Designing an antibody Fv against a phosphatidylglycerol/phosphatidylinositol transfer protein

A glutamate flanked by antibody arginines is the most distinctive residue of this site on the Anaeramoeba flamelloides phosphatidylglycerol/phosphatidylinositol transfer protein. Every structure and binding outcome here comes from computer prediction, not measurement.

Target: MLKLLIVLLLVSTIYCKSWELCSSSEKDILTVKTVSIVPEPIQKGKNVTITFDGTLSEAIKDPANIHLEVYMSGIKIFTKDMDMCTAQNDVPCPISAGEHKLSQSFEVPAFVPTGEFTGKIVATNYDKKEVICIKFDEKIQG

Starting Fv: VH: EVQLVESGGGLVQPGGSLRLSCAASGFTIIDYRMSWVRQAPGKGLEWVASIRPSRGITDYADSVKGRFTISADTSKNTAYLQMNSLRAEDTAVYYCARSMTHRFFLELWGQGTLVTVSS VL: DIQMTQSPSSLSASVGDRVTITCRASQDIYGVLAWYQQKPGKAPKLLIYSASTLQSGVPSRFSGSGSGTDFTLTISSLQPEDFATYYCQQLASLPYTFGQGTKVEIK

A model of the two together, with the target as the first chain:
Amino acid sequence: MLKLLIVLLLVSTIYCKSWELCSSSEKDILTVKTVSIVPEPIQKGKNVTITFDGTLSEAIKDPANIHLEVYMSGIKIFTKDMDMCTAQNDVPCPISAGEHKLSQSFEVPAFVPTGEFTGKIVATNYDKKEVICIKFDEKIQG
Amino acid sequence: EVQLVESGGGLVQPGGSLRLSCAASGFTIIDYRMSWVRQAPGKGLEWVASIRPSRGITDYADSVKGRFTISADTSKNTAYLQMNSLRAEDTAVYYCARSMTHRFFLELWGQGTLVTVSS
Amino acid sequence: DIQMTQSPSSLSASVGDRVTITCRASQDIYGVLAWYQQKPGKAPKLLIYSASTLQSGVPSRFSGSGSGTDFTLTISSLQPEDFATYYCQQLASLPYTFGQGTKVEIK
Repeated sequence: MLKLLIVLLLVSTIYCKSWELCSSSEKDILTVKTVSIVPEPIQKGKNVTITFDGTLSEAIKDPANIHLEVYMSGIKIFTKDMDMCTAQNDVPCPISAGEHKLSQSFEVPAFVPTGEFTGKIVATNYDKKEVICIKFDEKIQG
Repeated sequence: EVQLVESGGGLVQPGGSLRLSCAASGFTIIDYRMSWVRQAPGKGLEWVASIRPSRGITDYADSVKGRFTISADTSKNTAYLQMNSLRAEDTAVYYCARSMTHRFFLELWGQGTLVTVSS
Repeated sequence: DIQMTQSPSSLSASVGDRVTITCRASQDIYGVLAWYQQKPGKAPKLLIYSASTLQSGVPSRFSGSGSGTDFTLTISSLQPEDFATYYCQQLASLPYTFGQGTKVEIK
């Protein structure tokens, strides 16, 4: 009980989020409770894992897409589309409605610059409905 | 009227300390990135440090890491540069500058404050 | 660190001349480059951001171009108020380095 309370207090004091929901997110299939990004700061040449803890209002079905845009100082330097159903590592599609903890890993190329990046991740279902849209601010170091 | 005003420069001996202030008016520094850039007499520009107050992110040039600390007090709308263990090569005019959080170029500059490190 | 090399270090020109200043980065900076103008005793002033975008209030005789590692500031018809020192700065990767400057003097 006390250990759990200490962990919750530490989490609550961490603060300025590195992410926020997009303005379009009111209708999203995923209602997010928490998002984690590991590691922070992001490391060049290693993976970064994003975990969503939340509730799906409907099932996620193949083909589903993850669209990533990355910006440095307002300049789009990278974009990638990934198949959500083959890219994930926990639950194969279809992913049922209800509560889930969903993870997605991205490889960070070793050649990217060191500094602050912004970006947007948009996940869409087979029918093009938005599953989730987040904007992020992250630091990459090597 | 949007402006930055630096203060706190002066003469200090090697090994000494000095704190520079950058008072912002016409905007709130929590919404921006604040930077210090210095220029030694007759020399070019050198980026020193940056802070993003909304995230608490700070970055430093290698030449000042461990000696200088950038900070912000959003209630006073002021950025600071604490300079410790000062050396002769730290002698410069120190400029404060503003950039947007998503565009890093330095769009607004103060007029600078002179720091002289001399015996 | 990304080194920024400006060329030339100084130049002399007459009013009405076309002036070209170059800036070379030691590695790709993705167009994340700014040009500043500095007059003696004054703070720098932003002219161009993102390699080619003119800052508000800057005369249209200033232009920027380039990509990758090679960038150019051009003044199409030099005016008396343009005699100054010009600096490029990359903001792609920490530390955010400046070029050494190019002094533009009256002939």

Numbering is sequential along each chain, not an antibody scheme. Binder residues are marked heavy or light; unmarked residues belong to the target.

That glutamate is Glu116, which starts in salt bridges with heavy Arg33 and Arg52. Heavy Arg52 also reaches Asp137, and heavy Asp59 pairs with Lys139. The light chain covers a hydrophobic patch of Met72, Ile75, Ile77 and Pro113, and hydrogen-bonds to Thr114. Each round mutates the running best and is compared with it.

1. Light L91V with light A92F improves predicted binding. In CDR-L3, light Ala92 reached only Met72, whereas phenylalanine spans Met72, Ile77 and Pro113, taking over ground from light Tyr30. Light position 91 stays marginal, and light Ser93 and Leu94 gain hydrogen bonds to Thr114. A ring suits this greasy patch, though neither mutation is tested alone. Both carry forward.

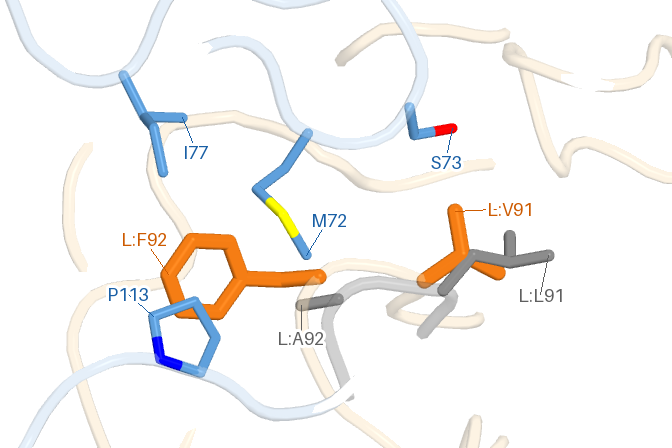
Light A92F and L91V beside Met72, Ser73, Ile77 and Pro113, with old side chains gray, new ones orange and target residues blue. The close-ups each come from a single predicted structure, whose polar contacts are dashed; some don't hold up in repeat predictions, and the text doesn't count them.

2. Heavy S54T with light V32I has a negative predicted effect. Heavy Thr54 adds a backbone hydrogen bond to Cys16, and light Ile32 in CDR-L1 extends beyond Ile75 to Met72 and Ser73. However, light Phe92 loses Met72 and heavy His102 loses Thr118. The larger isoleucine may crowd its neighbors. Neither mutation is kept.

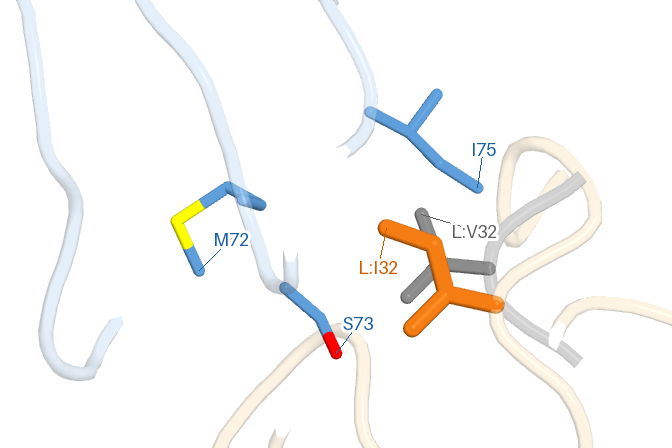
Light V32I near Met72, Ser73 and Ile75.

3. With light S50T and light S93R, predicted binding is sharply reduced. Light Ser50 in CDR-L2 touched Ile75, while light Ser93 rested against Pro113 and hydrogen-bonded to Thr114. The variant cannot be placed reliably and is dropped. Arginine may fit poorly where a compact hydroxyl sat.

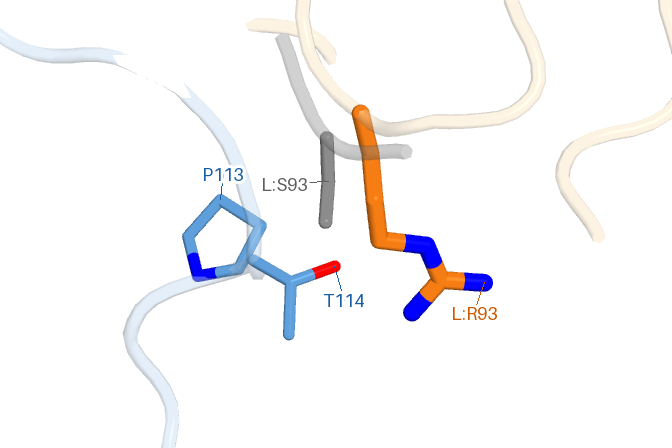
Light S93R near Pro113 and Thr114.

4. Heavy F105Y and light S93Y give a strongly negative predicted effect. Light Tyr93 still meets Pro113 but lacks serine's hydrogen bonds, and light Leu94 loses its main-chain pairing with Thr114. Heavy position 105 gives up its faint contact with Ser73. A disturbed CDR-L3 fit is a plausible cause, and the running best stands.

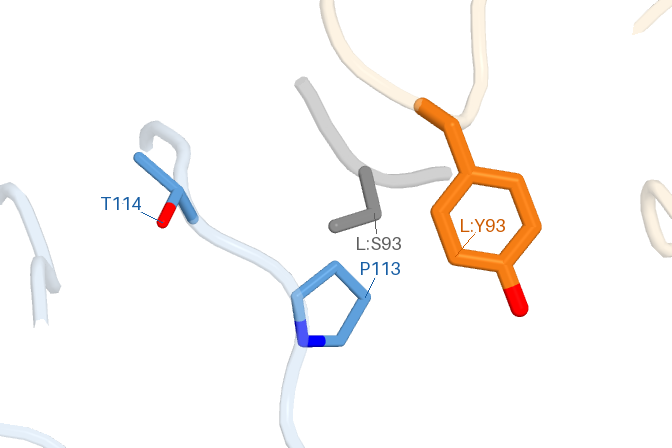
Light S93Y beside Pro113 and Thr114.

5. After heavy R33P and heavy R55S, predicted binding is greatly reduced. These arginines, in CDR-H1 and CDR-H2, formed salt bridges with Glu116 and Asp137 respectively. Neither replacement offers these acids a positive charge, which may be why no dependable complex emerges. The pair is discarded.

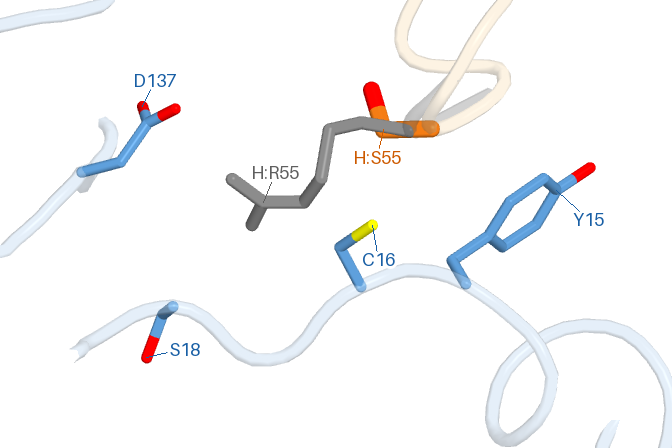
Heavy R55S laid onto the earlier pose, near Tyr15, Cys16, Ser18 and Asp137.

6. The predicted effect of heavy R52P with heavy T58V is negative. Heavy Arg52 bridged Glu116 and Asp137, but proline only grazes Glu116, which heavy Phe104 also stops covering. Heavy position 58 remains at the fringe of Lys139. Lost charge pairing is the likelier explanation, and both mutations are dropped.

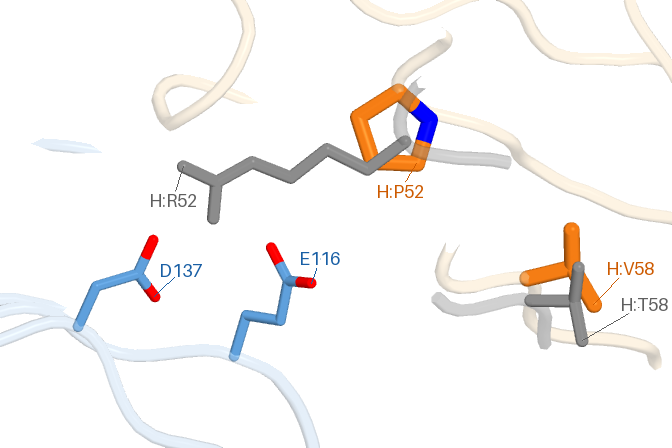
Heavy R52P and T58V, with Glu116 and Asp137.

7. Heavy T58R plus heavy F104V reduces predicted binding. In CDR-H3, heavy Val104 keeps the backbone hydrogen bond to Ser73 but loses the ring's packing against Ser73 and Glu116. Heavy Arg58 merely brushes Lys139, and light-chain hydrogen bonding to Thr114 thins. Valine is probably too small here. Nothing carries forward.

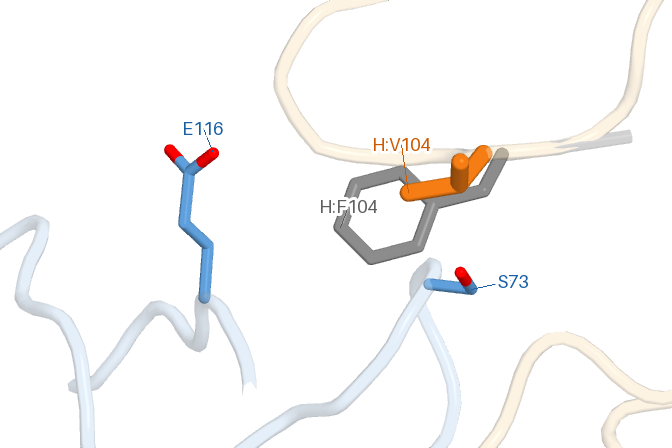
Heavy F104V beside Ser73 and Glu116.

8. For heavy R52H, light S50W and light L94Q, the predicted effect is strongly negative. Mostly neutral histidine replaces the bridge to Glu116 and Asp137, tryptophan adds bulk beside Ile75, and polar glutamine replaces a leucine lying against Thr114 and Gly115. Without a trustworthy structure, the causes cannot be separated. All are discarded.

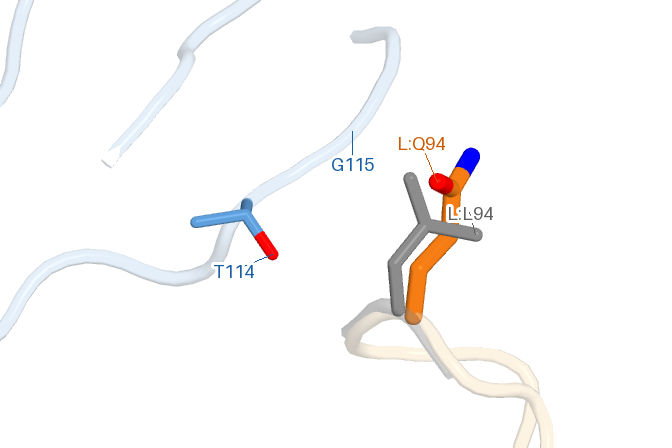
Light L94Q laid onto the earlier pose, beside Thr114 and Gly115.

9. Heavy R33K with light F92M leaves predicted binding essentially unchanged. Heavy Lys33 preserves the Glu116 salt bridge, and light Met92 still covers Met72, Ile77 and Pro113. Elsewhere, a new backbone bond to Cys16 accompanies lost packing at Thr118 and Ser73. Charge and hydrophobic reach seem to matter more than exact identity at these positions. The running best stays.

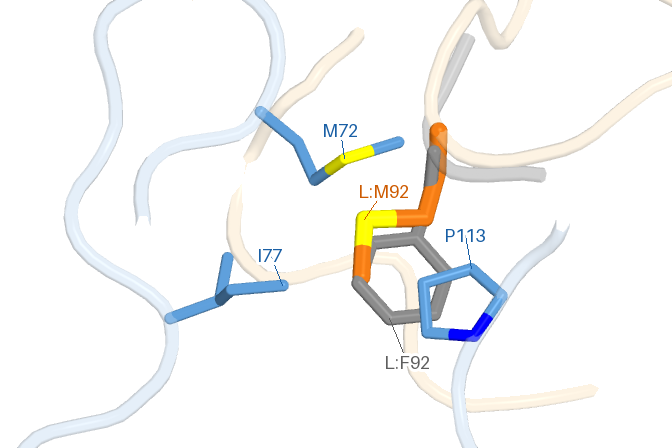
Light F92M against Met72, Ile77 and Pro113.

10. Predicted binding is much reduced by heavy P53M with light V32R. Heavy Pro53 had no lasting target contact, though it may shape CDR-H2. Light Val32 sat against Ile75, where a long, charged arginine looks ill suited. The variant finds no convincing placement and is set aside.

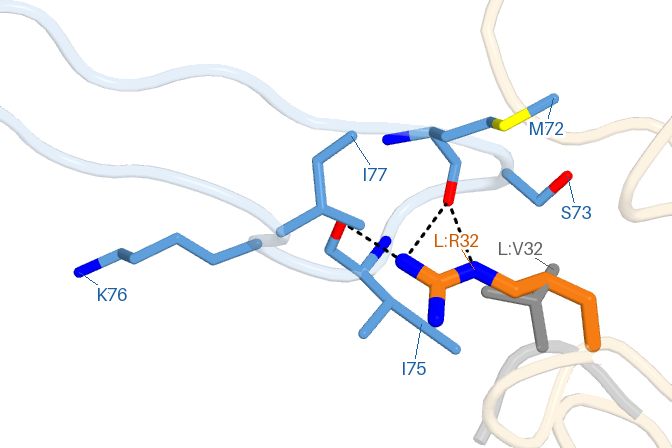
Light V32R near Met72, Ser73, Ile75, Lys76 and Ile77.

11. Heavy I57N and light S93I together have a strongly negative predicted effect. Heavy Ile57 lay against Glu116, and asparagine offers less nonpolar surface. Light Ile93 has no hydroxyl to offer Thr114. Either could matter, but the modelled complex is too uncertain to tell. Neither is kept.

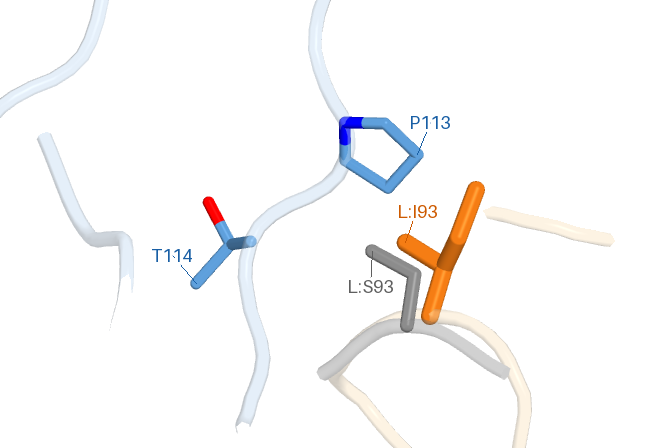
Light S93I beside Pro113 and Thr114.

12. With light V91N and light S93P, predicted binding is again sharply reduced. Light Val91 only skimmed Ser73, so little direct contact is at stake there. Proline removes the hydroxyl facing Thr114 and constrains the backbone, possibly distorting CDR-L3. No reliable arrangement results, and the running best holds.

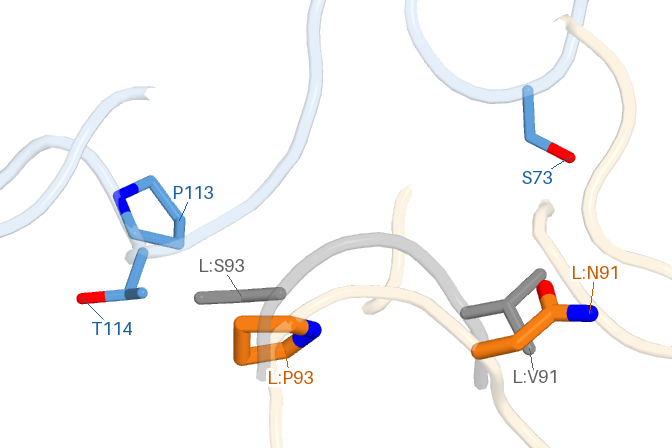
Light S93P and V91N near Ser73, Pro113 and Thr114.

13. Combining heavy F104L, light G31K and light V32I gives a very negative predicted effect. Leucine removes the ring against Ser73 and Glu116, while lysine and isoleucine add bulk beside Ile75. Lost packing and crowding would fit rounds 7 and 2, but there is no credible structure to check. All are dropped.

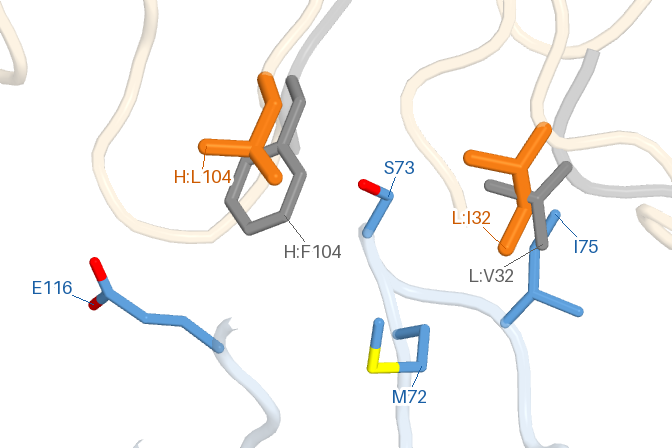
Light V32I and heavy F104L, with Met72, Ser73, Ile75 and Glu116.

14. Heavy R52L with heavy S54V reduces predicted binding. Heavy Leu52 scarcely reaches Glu116 and cannot bridge to Asp137, while heavy Val54 loses serine's glancing contact with Tyr15 and Cys16. As in round 6, these acids seem to need a positive partner. The pair is not kept.

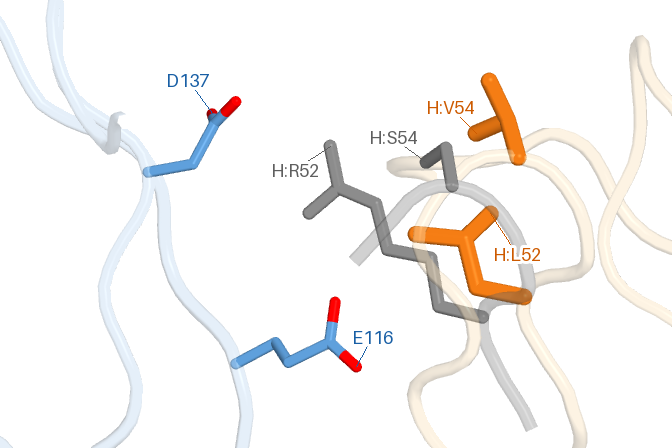
Heavy R52L and S54V, with Glu116 and Asp137.

15. The predicted effect of heavy I30Y with heavy I57F is positive. Heavy Ile30 in CDR-H1 had no persistent contact, but tyrosine hydrogen-bonds to the backbone of Ile14 and Cys16. Heavy Phe57 keeps Glu116 and adds Lys139, plausibly lying along their aliphatic stems. Heavy Arg55 gains salt bridges to Glu40 and Glu138, and heavy Ser54 a backbone bond to Cys16. Credit belongs to the pair, which joins the running best.

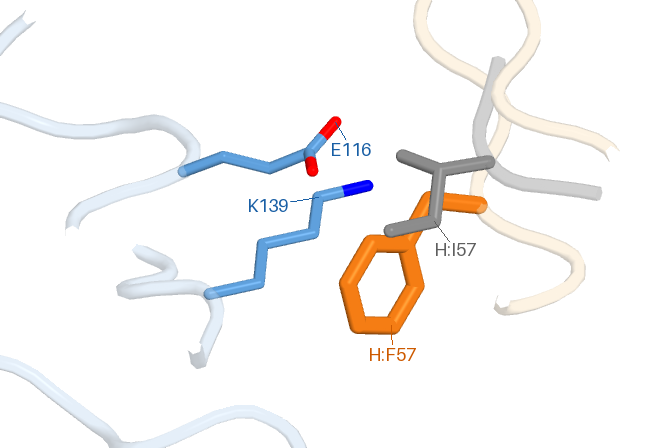
Heavy I57F against Glu116 and Lys139.

16. Heavy R52N, light S93D and light Y96I leave predicted binding greatly reduced. Heavy Asn52 hydrogen-bonds to Glu116, but the salt bridges are gone. Light Asp93 retains Pro113 and the bond to Thr114's backbone, yet other bonding to Thr114 is lost. Light Ile96 gives up tyrosine's slight contact with Gly115 and Glu116. Removing positive charge and adding negative charge near an acidic site probably hurts. None carries forward.

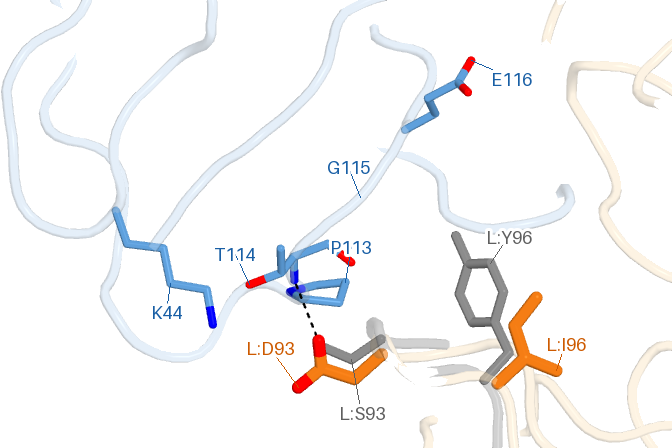
Light S93D and Y96I, with Lys44, Pro113, Thr114, Gly115 and Glu116.

17. With heavy F105N, light Y30F and light G31A, predicted binding is improved. Light Phe30 meets Ile77 as tyrosine did, light Ala31 stays at the edge of Ile75, and heavy Asn105 touches Ser73 more faintly than phenylalanine did. The contacts do not explain the gain. All three are kept.

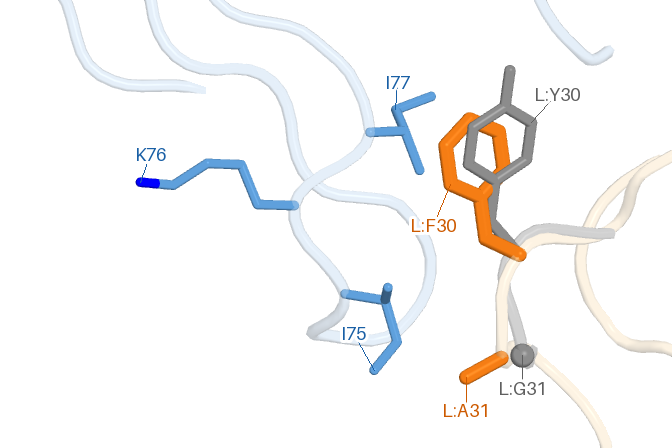
Light Y30F and G31A near Ile75, Lys76 and Ile77.

The overall best comes from round 17 and carries heavy I30Y, I57F and F105N with light Y30F, G31A, L91V and A92F. Its modelled interface is confident, and its predicted binding is much improved over the start.

Final Fv: VH: EVQLVESGGGLVQPGGSLRLSCAASGFTIYDYRMSWVRQAPGKGLEWVASIRPSRGFTDYADSVKGRFTISADTSKNTAYLQMNSLRAEDTAVYYCARSMTHRFNLELWGQGTLVTVSS VL: DIQMTQSPSSLSASVGDRVTITCRASQDIFAVLAWYQQKPGKAPKLLIYSASTLQSGVPSRFSGSGSGTDFTLTISSLQPEDFATYYCQQVFSLPYTFGQGTKVEIK

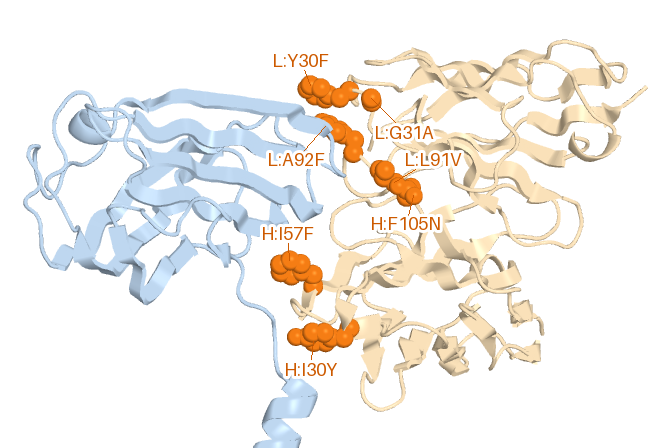
The final complex, with the target pale blue, the binder pale orange and side chains that differ from the start as orange spheres.

So what does this target want? Mutations always came in groups, so advice on single positions is inference. The predictions favor positive charge against Glu116, Asp137, Glu138 and Glu40: arginine at heavy 52 and 55, and arginine or lysine at heavy 33. They favor phenylalanine at heavy 57 and 104 around Glu116, and tyrosine at heavy 30 reaching Ile14's backbone, with heavy Asp59 retained opposite Lys139.

On the hydrophobic patch, they favor phenylalanine or methionine at light 92, a ring at light 30, and compact valine at light 32. Light Ser93 and Leu94 secure the Thr114 segment, and every variant replacing that serine fares far worse. The predictions argue against neutralizing the heavy-chain arginines, shrinking heavy Phe104, or putting bulk or charge beside Ile75.